Student: The target is a MORN repeat-containing protein from Stramenopiles: MGKSKKEPEPEIEPEVEPEPEPEPEPEPVLQRGTGTFTFSDGSTYVGEWSELSPSPKIKSGQGTFKSGPESYTGTWENDMMNGQGTQTFATGATYTGSFENNLYSGEGIYTWPDKCTYEGGWKDSKMHGFGVYKDGEGVEFKGQFFNGKYNNGRAFVSLR

The starting minibinder is: EIIEIDVNELFEKIGIKEKDLEIEEKRAESPYVKVPGEIIMLRRILREMGYTPEKLYELLKKQ

This is the structural model for those sequences.
């Protein structure tokens, strides 16, 4: 009536091969190249890339990204604008200068659609350090900018 | 001839306050790069408030 039954399977020990060491995972290999890429939203990238498999290719090196009327041509790092470049907006505004992780940084010139300009220092995409704002109607603002504010500055205005 | 304007001195003399600069910065919101309120205000003074460069020169002459 009762069934007993736990019966362990006999251990098989005719020859024990050493357990294999786990195989090391292959190390990722950094690759670089150039290419033309079209993304699902219709934007494009033409330029240099890098790839650390199994991660996908990222923008790295010189390249141009376009999305409709907007563009960036310049240096890329980690899919971000980084180094020297020119960014153009649909409004006609432009920035030419240094970028750090997609932000204006260092020295650069920003031109507004109405052709006013700022040439000078940048930090976190804000005017920073010494700079000159020109409005094209004879007014020039020179001085120190901090966090996008115009500090302790002088304006130079043409009398005619 | 080009005149040099101390912007803070001008604002003090004609009664431009910090809050006026903040209002101008807010009204200009949404460009990718913000223009400082002092610049917006001086341009407004010259273009909208009837101050020609010559009037500013006369206003700021030392006694």

Tutor: All structures and outcomes here are a model's predictions, plausible but unconfirmed by measurement.

Student: The first candidate puts aspartate in place of Glu4, which touches the target's Arg154 and Phe156, and leucine in place of Pro53, which rests on its Val157 and Leu159. What happens?

Tutor: The pair is predicted to impair binding and is dropped. Asp4 keeps the salt bridge to Arg154, but Leu53 loses Val157, and the binder's Ile3 and Glu54 lose Leu159. Looser packing may be responsible.

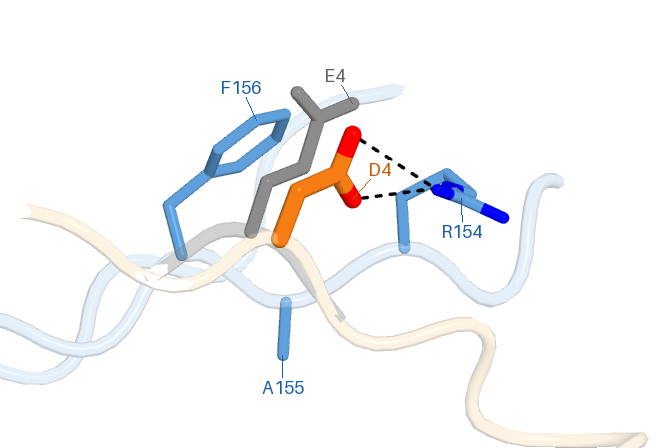
Aspartate in place of Glu4 near target Arg154 and Phe156, with the old side chain gray, the new orange and the target blue. Here and below, any dashes link polar atoms that lie close in one sampled model; the text follows the consensus of the predictions, so the two can differ.

Student: What about leucine in place of Ile3, against target Val157 and Leu159, with histidine in place of Arg47, salt-bridged to target Glu137?

Tutor: Predicted affinity is about the same, so neither stays. Leu3 keeps only its backbone hydrogen bond to Val157, while His47 trades the bridge for a hydrogen bond to target Asp135. Gains and losses may cancel.

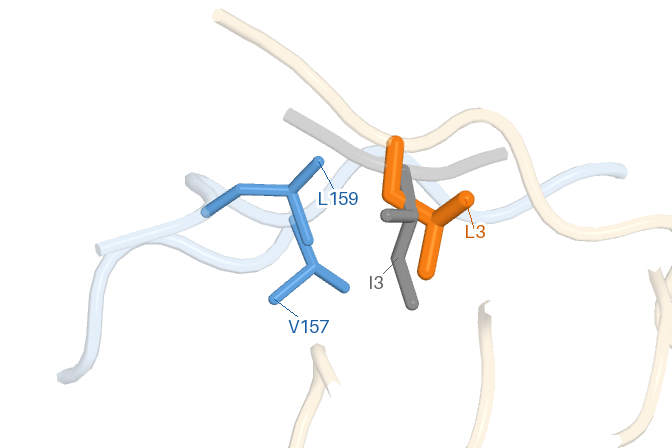
Leucine in place of Ile3, beside target Val157 and Leu159.

Student: And isoleucine alone in place of Pro53, where the fourth helix meets target Val157 and Leu159?

Tutor: That is predicted to destabilize the complex. Isoleucine reaches both residues, so perhaps what matters is proline's rigid ring shaping the start of the helix.

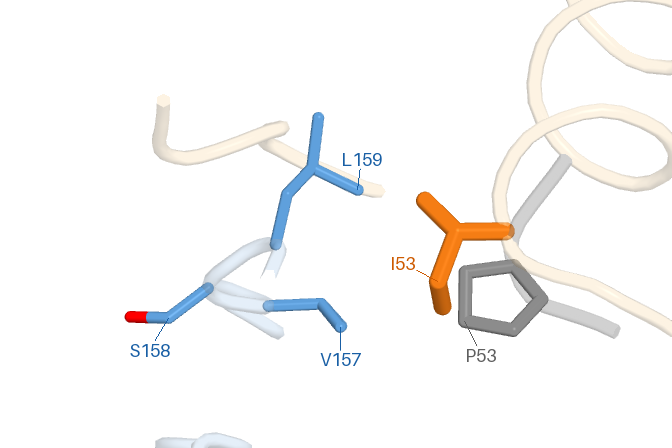
Isoleucine in place of Pro53, near target Val157 and Leu159.

Student: Next is lysine in place of Ile2, on target Phe156, plus methionine in place of Glu54, on target Leu159.

Tutor: Predicted binding hardly changes, and the start remains the running best. Lys2 adds a salt bridge to target Glu140, possibly offset as Met54 only grazes Leu159 and other contacts lapse.

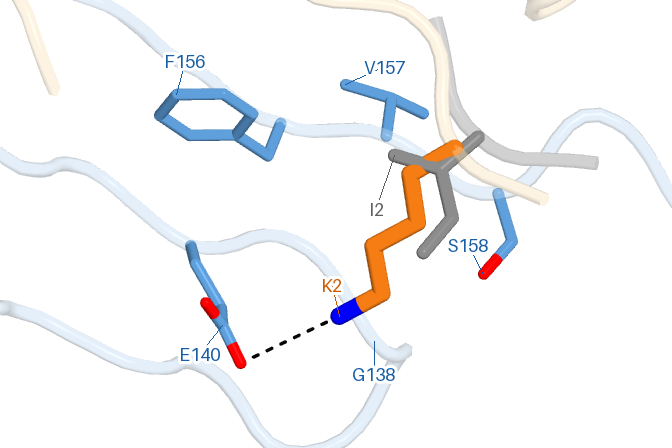
Lysine in place of Ile2, near target Glu140 and Phe156.

Student: The binder's loop residue Pro36 sits among target Met127, Phe145, Lys149 and Tyr150. How does arginine in place of Pro36 fare?

Tutor: Predicted affinity is far lower, and no reliable pose emerges. A long, charged chain probably suits this largely hydrophobic patch poorly.

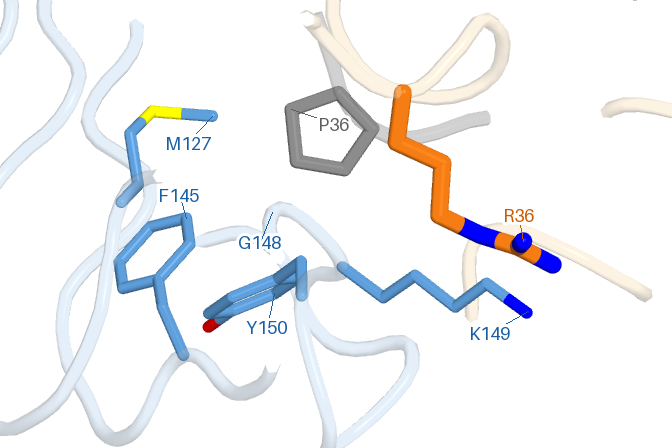
Arginine in place of Pro36, with target Met127, Phe145 and Tyr150.

Student: What of methionine in place of Pro36, together with tyrosine in place of Ile5, a strand residue touching target Ala155 and Val157?

Tutor: This is expected to be a far weaker binder, again without a trustworthy pose. Either swap could be responsible, though both Pro36 results fit a need for proline's compact, stiff shape.

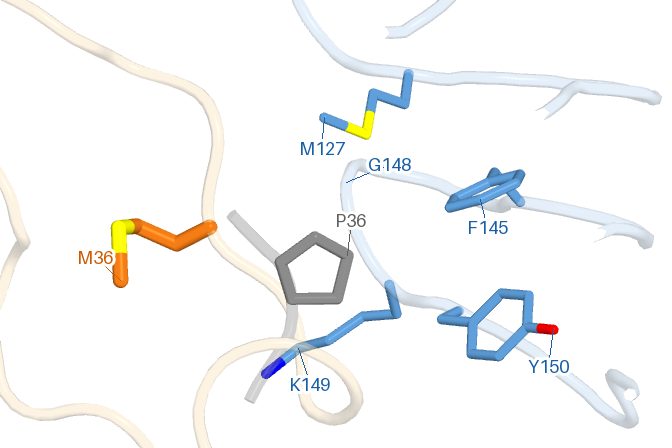
Methionine in place of Pro36, laid onto the earlier pose near target Met127, Phe145 and Tyr150.

Student: Consider tyrosine in place of Val33, which nestles against the target's Tyr104, Tyr110, Trp112 and Trp122.

Tutor: It is predicted to impair binding, so valine stays. Tyrosine reaches target Met127 but loses Tyr104 and the backbone hydrogen bond to Trp112. Its bulk may displace the loop.

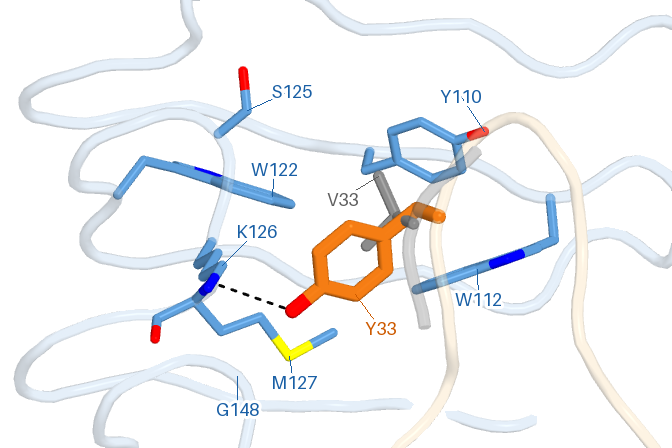
Tyrosine in place of Val33, among target Tyr110, Trp112, Trp122 and Met127.

Student: And glycine in place of Tyr32, its loop neighbor, which leans on target Phe89?

Tutor: That swap is predicted to stabilize the complex and gives a new running best. Gly32 merely brushes target Tyr110, but the binder's Asn8 and Arg43 gain hydrogen bonds to target Asn152 and Tyr133, respectively. Glycine's flexibility may let the binder settle better.

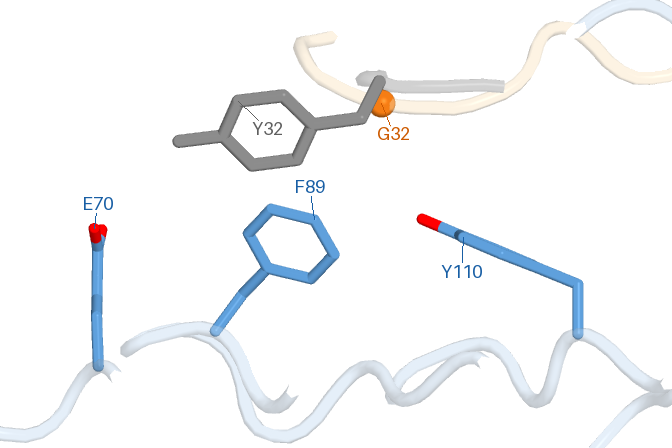
Glycine in place of Tyr32, near target Phe89 and Tyr110.

Student: What about asparagine in place of Asp6, a strand residue salt-bridged to target Arg154?

Tutor: Predicted affinity is essentially unchanged, and aspartate stays. Asn6 touches Arg154 without the bridge, which seems dispensable, perhaps because the binder's Glu4 supplies another.

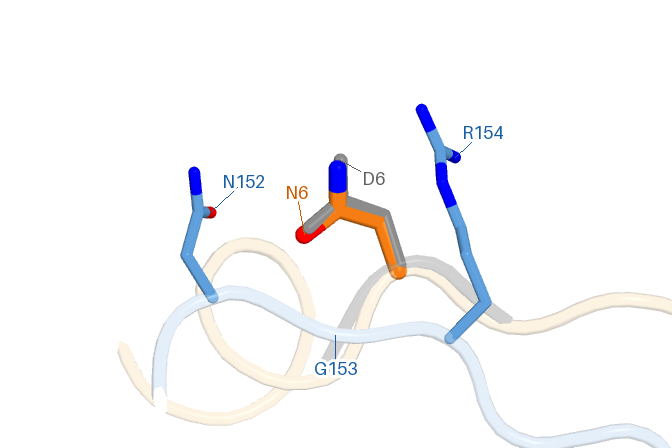
Asparagine in place of Asp6, beside target Arg154.

Student: And phenylalanine in place of Tyr51, a loop residue with no lasting target contact?

Tutor: The candidate is expected to bind about equally and is set aside. Phe51 makes no lasting contact either, so the hydroxyl seems unimportant here.

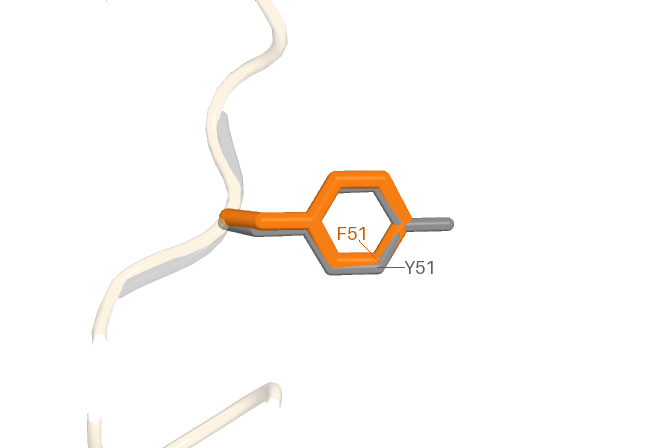
Phenylalanine in place of Tyr51, with no target residue close enough to draw.

Student: How about threonine in place of Gly32, which skims target Tyr110?

Tutor: Predicted affinity is lower. Threonine regains target Phe89, but the binder's Arg43 loses its hydrogen bond to target Tyr133. As with tyrosine, a side chain here may hinder the fit elsewhere.

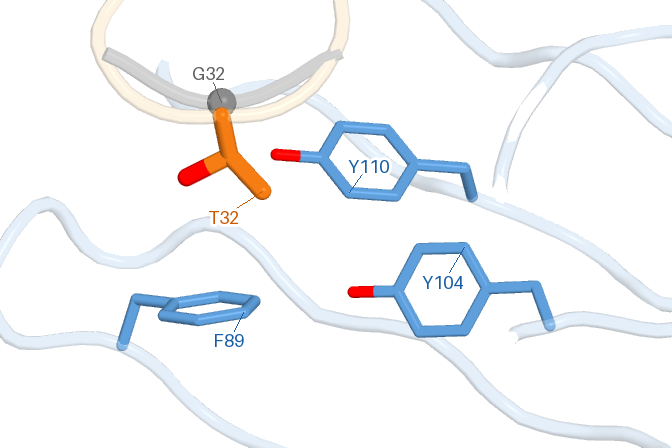
Threonine in place of Gly32, near target Phe89 and Tyr110.

Student: In the third helix, Arg43 contacts the target's Tyr133, Asp135 and Phe141. What does lysine in place of Arg43 do?

Tutor: It leaves predicted binding much the same, and arginine stays. Lysine loses Phe141 and the Asp135 salt bridge but still hydrogen-bonds to Tyr133, which may suffice.

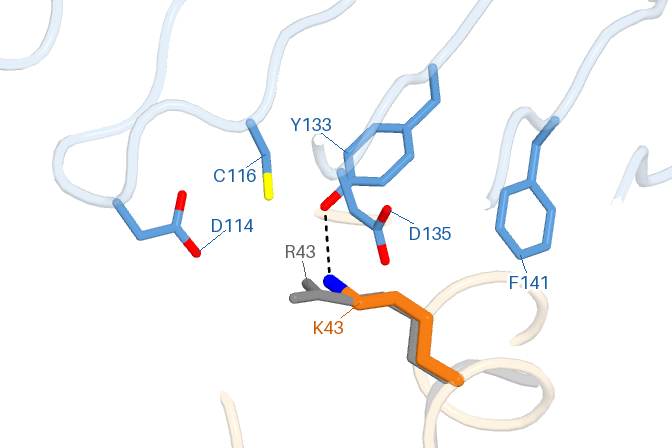
Lysine in place of Arg43, with target Tyr133, Asp135 and Phe141.

Student: Take serine in place of Glu1, paired with target Leu159, and glutamine in place of Glu4, bridged to target Arg154.

Tutor: Predicted stability is similar, and neither is kept. Ser1 retains the backbone pairing and Gln4 hydrogen-bonds to Arg154, apparently enough even though both salt bridges to that arginine vanish.

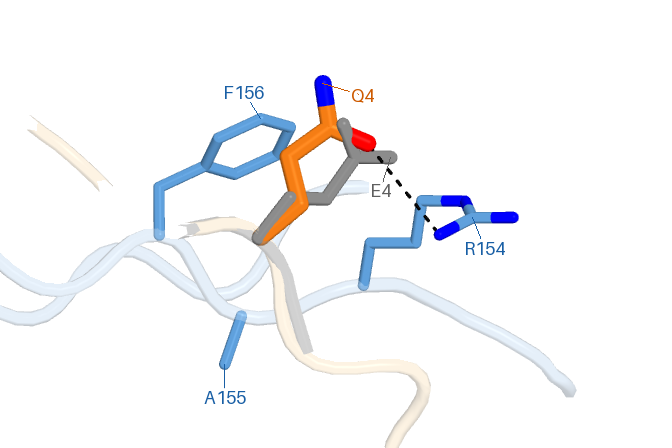
Glutamine in place of Glu4, beside target Arg154 and Phe156.

Student: What follows from valine in place of Leu46, where the third helix touches target Val157?

Tutor: A weaker binder is expected. Val46 loses Val157 and scarcely reaches target Val139, so it is probably too short. Valine also favors helices less.

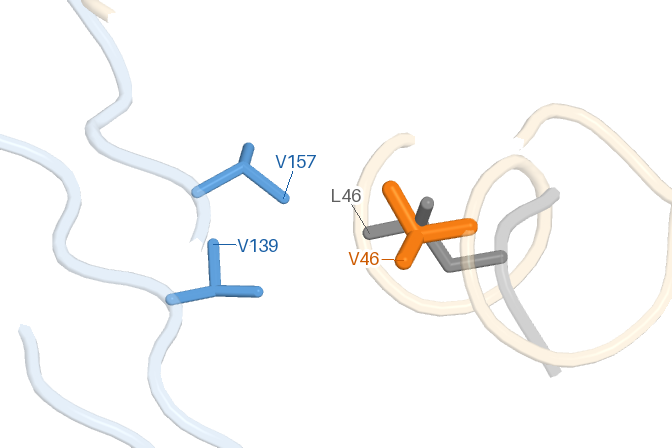
Valine in place of Leu46, near target Val139 and Val157.

Student: And serine in place of Glu4, against target Arg154 and Phe156?

Tutor: Predicted affinity holds about level, so glutamate remains. Serine hydrogen-bonds to Arg154 and still touches Phe156, again suggesting that the charge is optional.

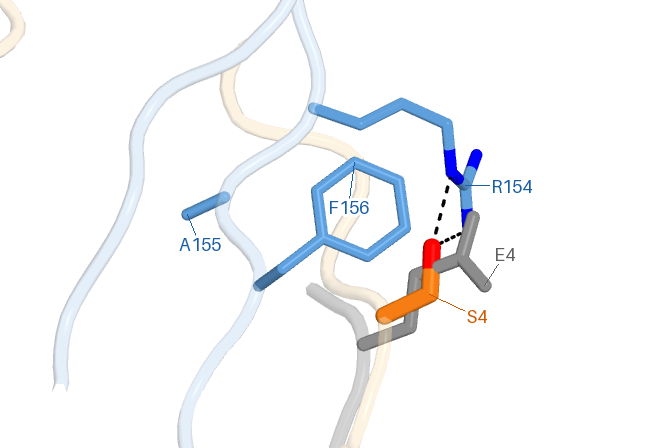
Serine in place of Glu4, beside target Arg154 and Phe156.

Student: What about aspartate in place of Thr52, a loop residue without a persistent target contact?

Tutor: It is predicted to improve binding and joins the running best. Asp52 makes no persistent contact either, but the binder's Leu46 gains target Val139, and its Tyr51 gains target Glu137. The effect seems indirect, perhaps through aspartate capping the fourth helix.

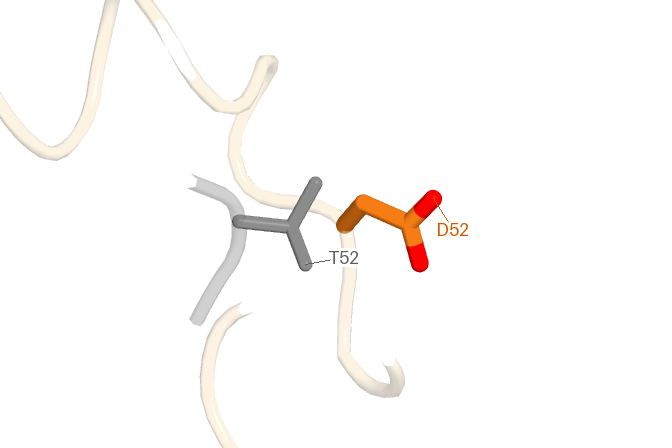
Aspartate in place of Thr52, with no target residue close enough to draw.

Student: And phenylalanine in place of Leu10, in the first helix with no regular target contact, plus phenylalanine in place of Tyr51, now touching target Glu137?

Tutor: Predicted affinity is higher, and both are kept. Phe10 still lacks a regular contact, while Phe51 meets target Glu137, Val139, Val157 and Leu159. That mostly hydrophobic packing may help, but Phe51 alone was neutral earlier, so neither swap can take sole credit.

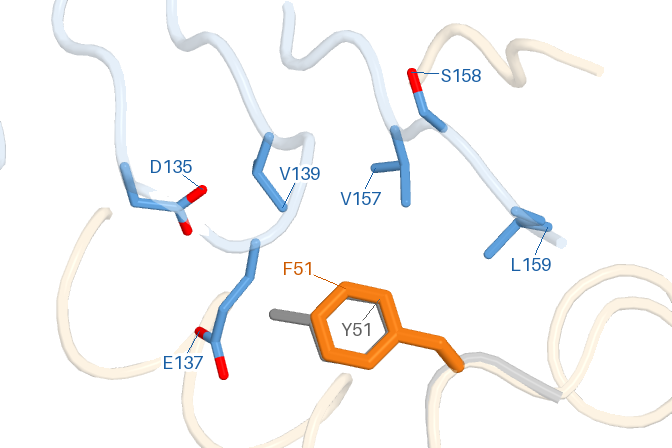
Phenylalanine in place of Tyr51, among target Glu137, Val139, Val157 and Leu159.

Student: Which design is best overall?

Tutor: The one carrying Phe10, Gly32, Phe51 and Asp52, expected to be a far stronger binder than the start: EIIEIDVNEFFEKIGIKEKDLEIEEKRAESPGVKVPGEIIMLRRILREMGFDPEKLYELLKKQ

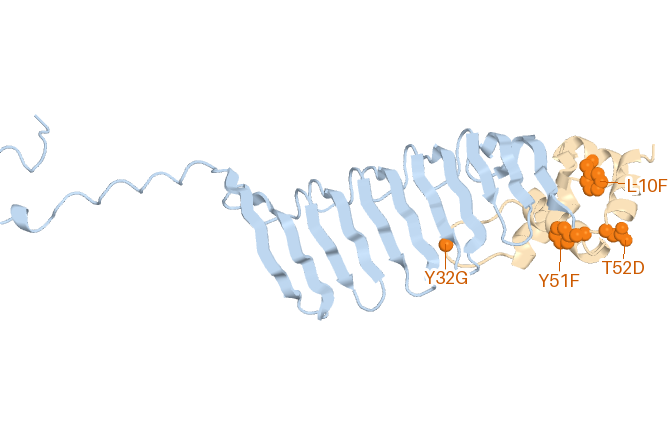
The final complex, with the target pale blue, the binder pale orange and the changed side chains as orange spheres.

Student: So what does this target want from a binder?

Tutor: The predictions favor a strand whose residues 1, 3 and 5 pair with the backbone of target Leu159, Val157 and Ala155. Binder positions 4 and 6 face target Arg154 and can be acidic or simply polar.

In the binder's loop, they favor glycine at 32, compact valine at 33 against the target's aromatic cluster and, above all, proline at 36. In the third helix, hydrophobic Ile39 and Leu42 cover target Phe141, arginine or lysine at 43 hydrogen-bonds to target Tyr133, and Leu46 reaches target Val139 and Val157. The binder's Asp52 and Pro53 are also favored, as is the pairing of Phe10 and Phe51 in one design.

They argue against replacing either of those prolines, enlarging position 33, shortening position 46 or restoring a side chain at 32.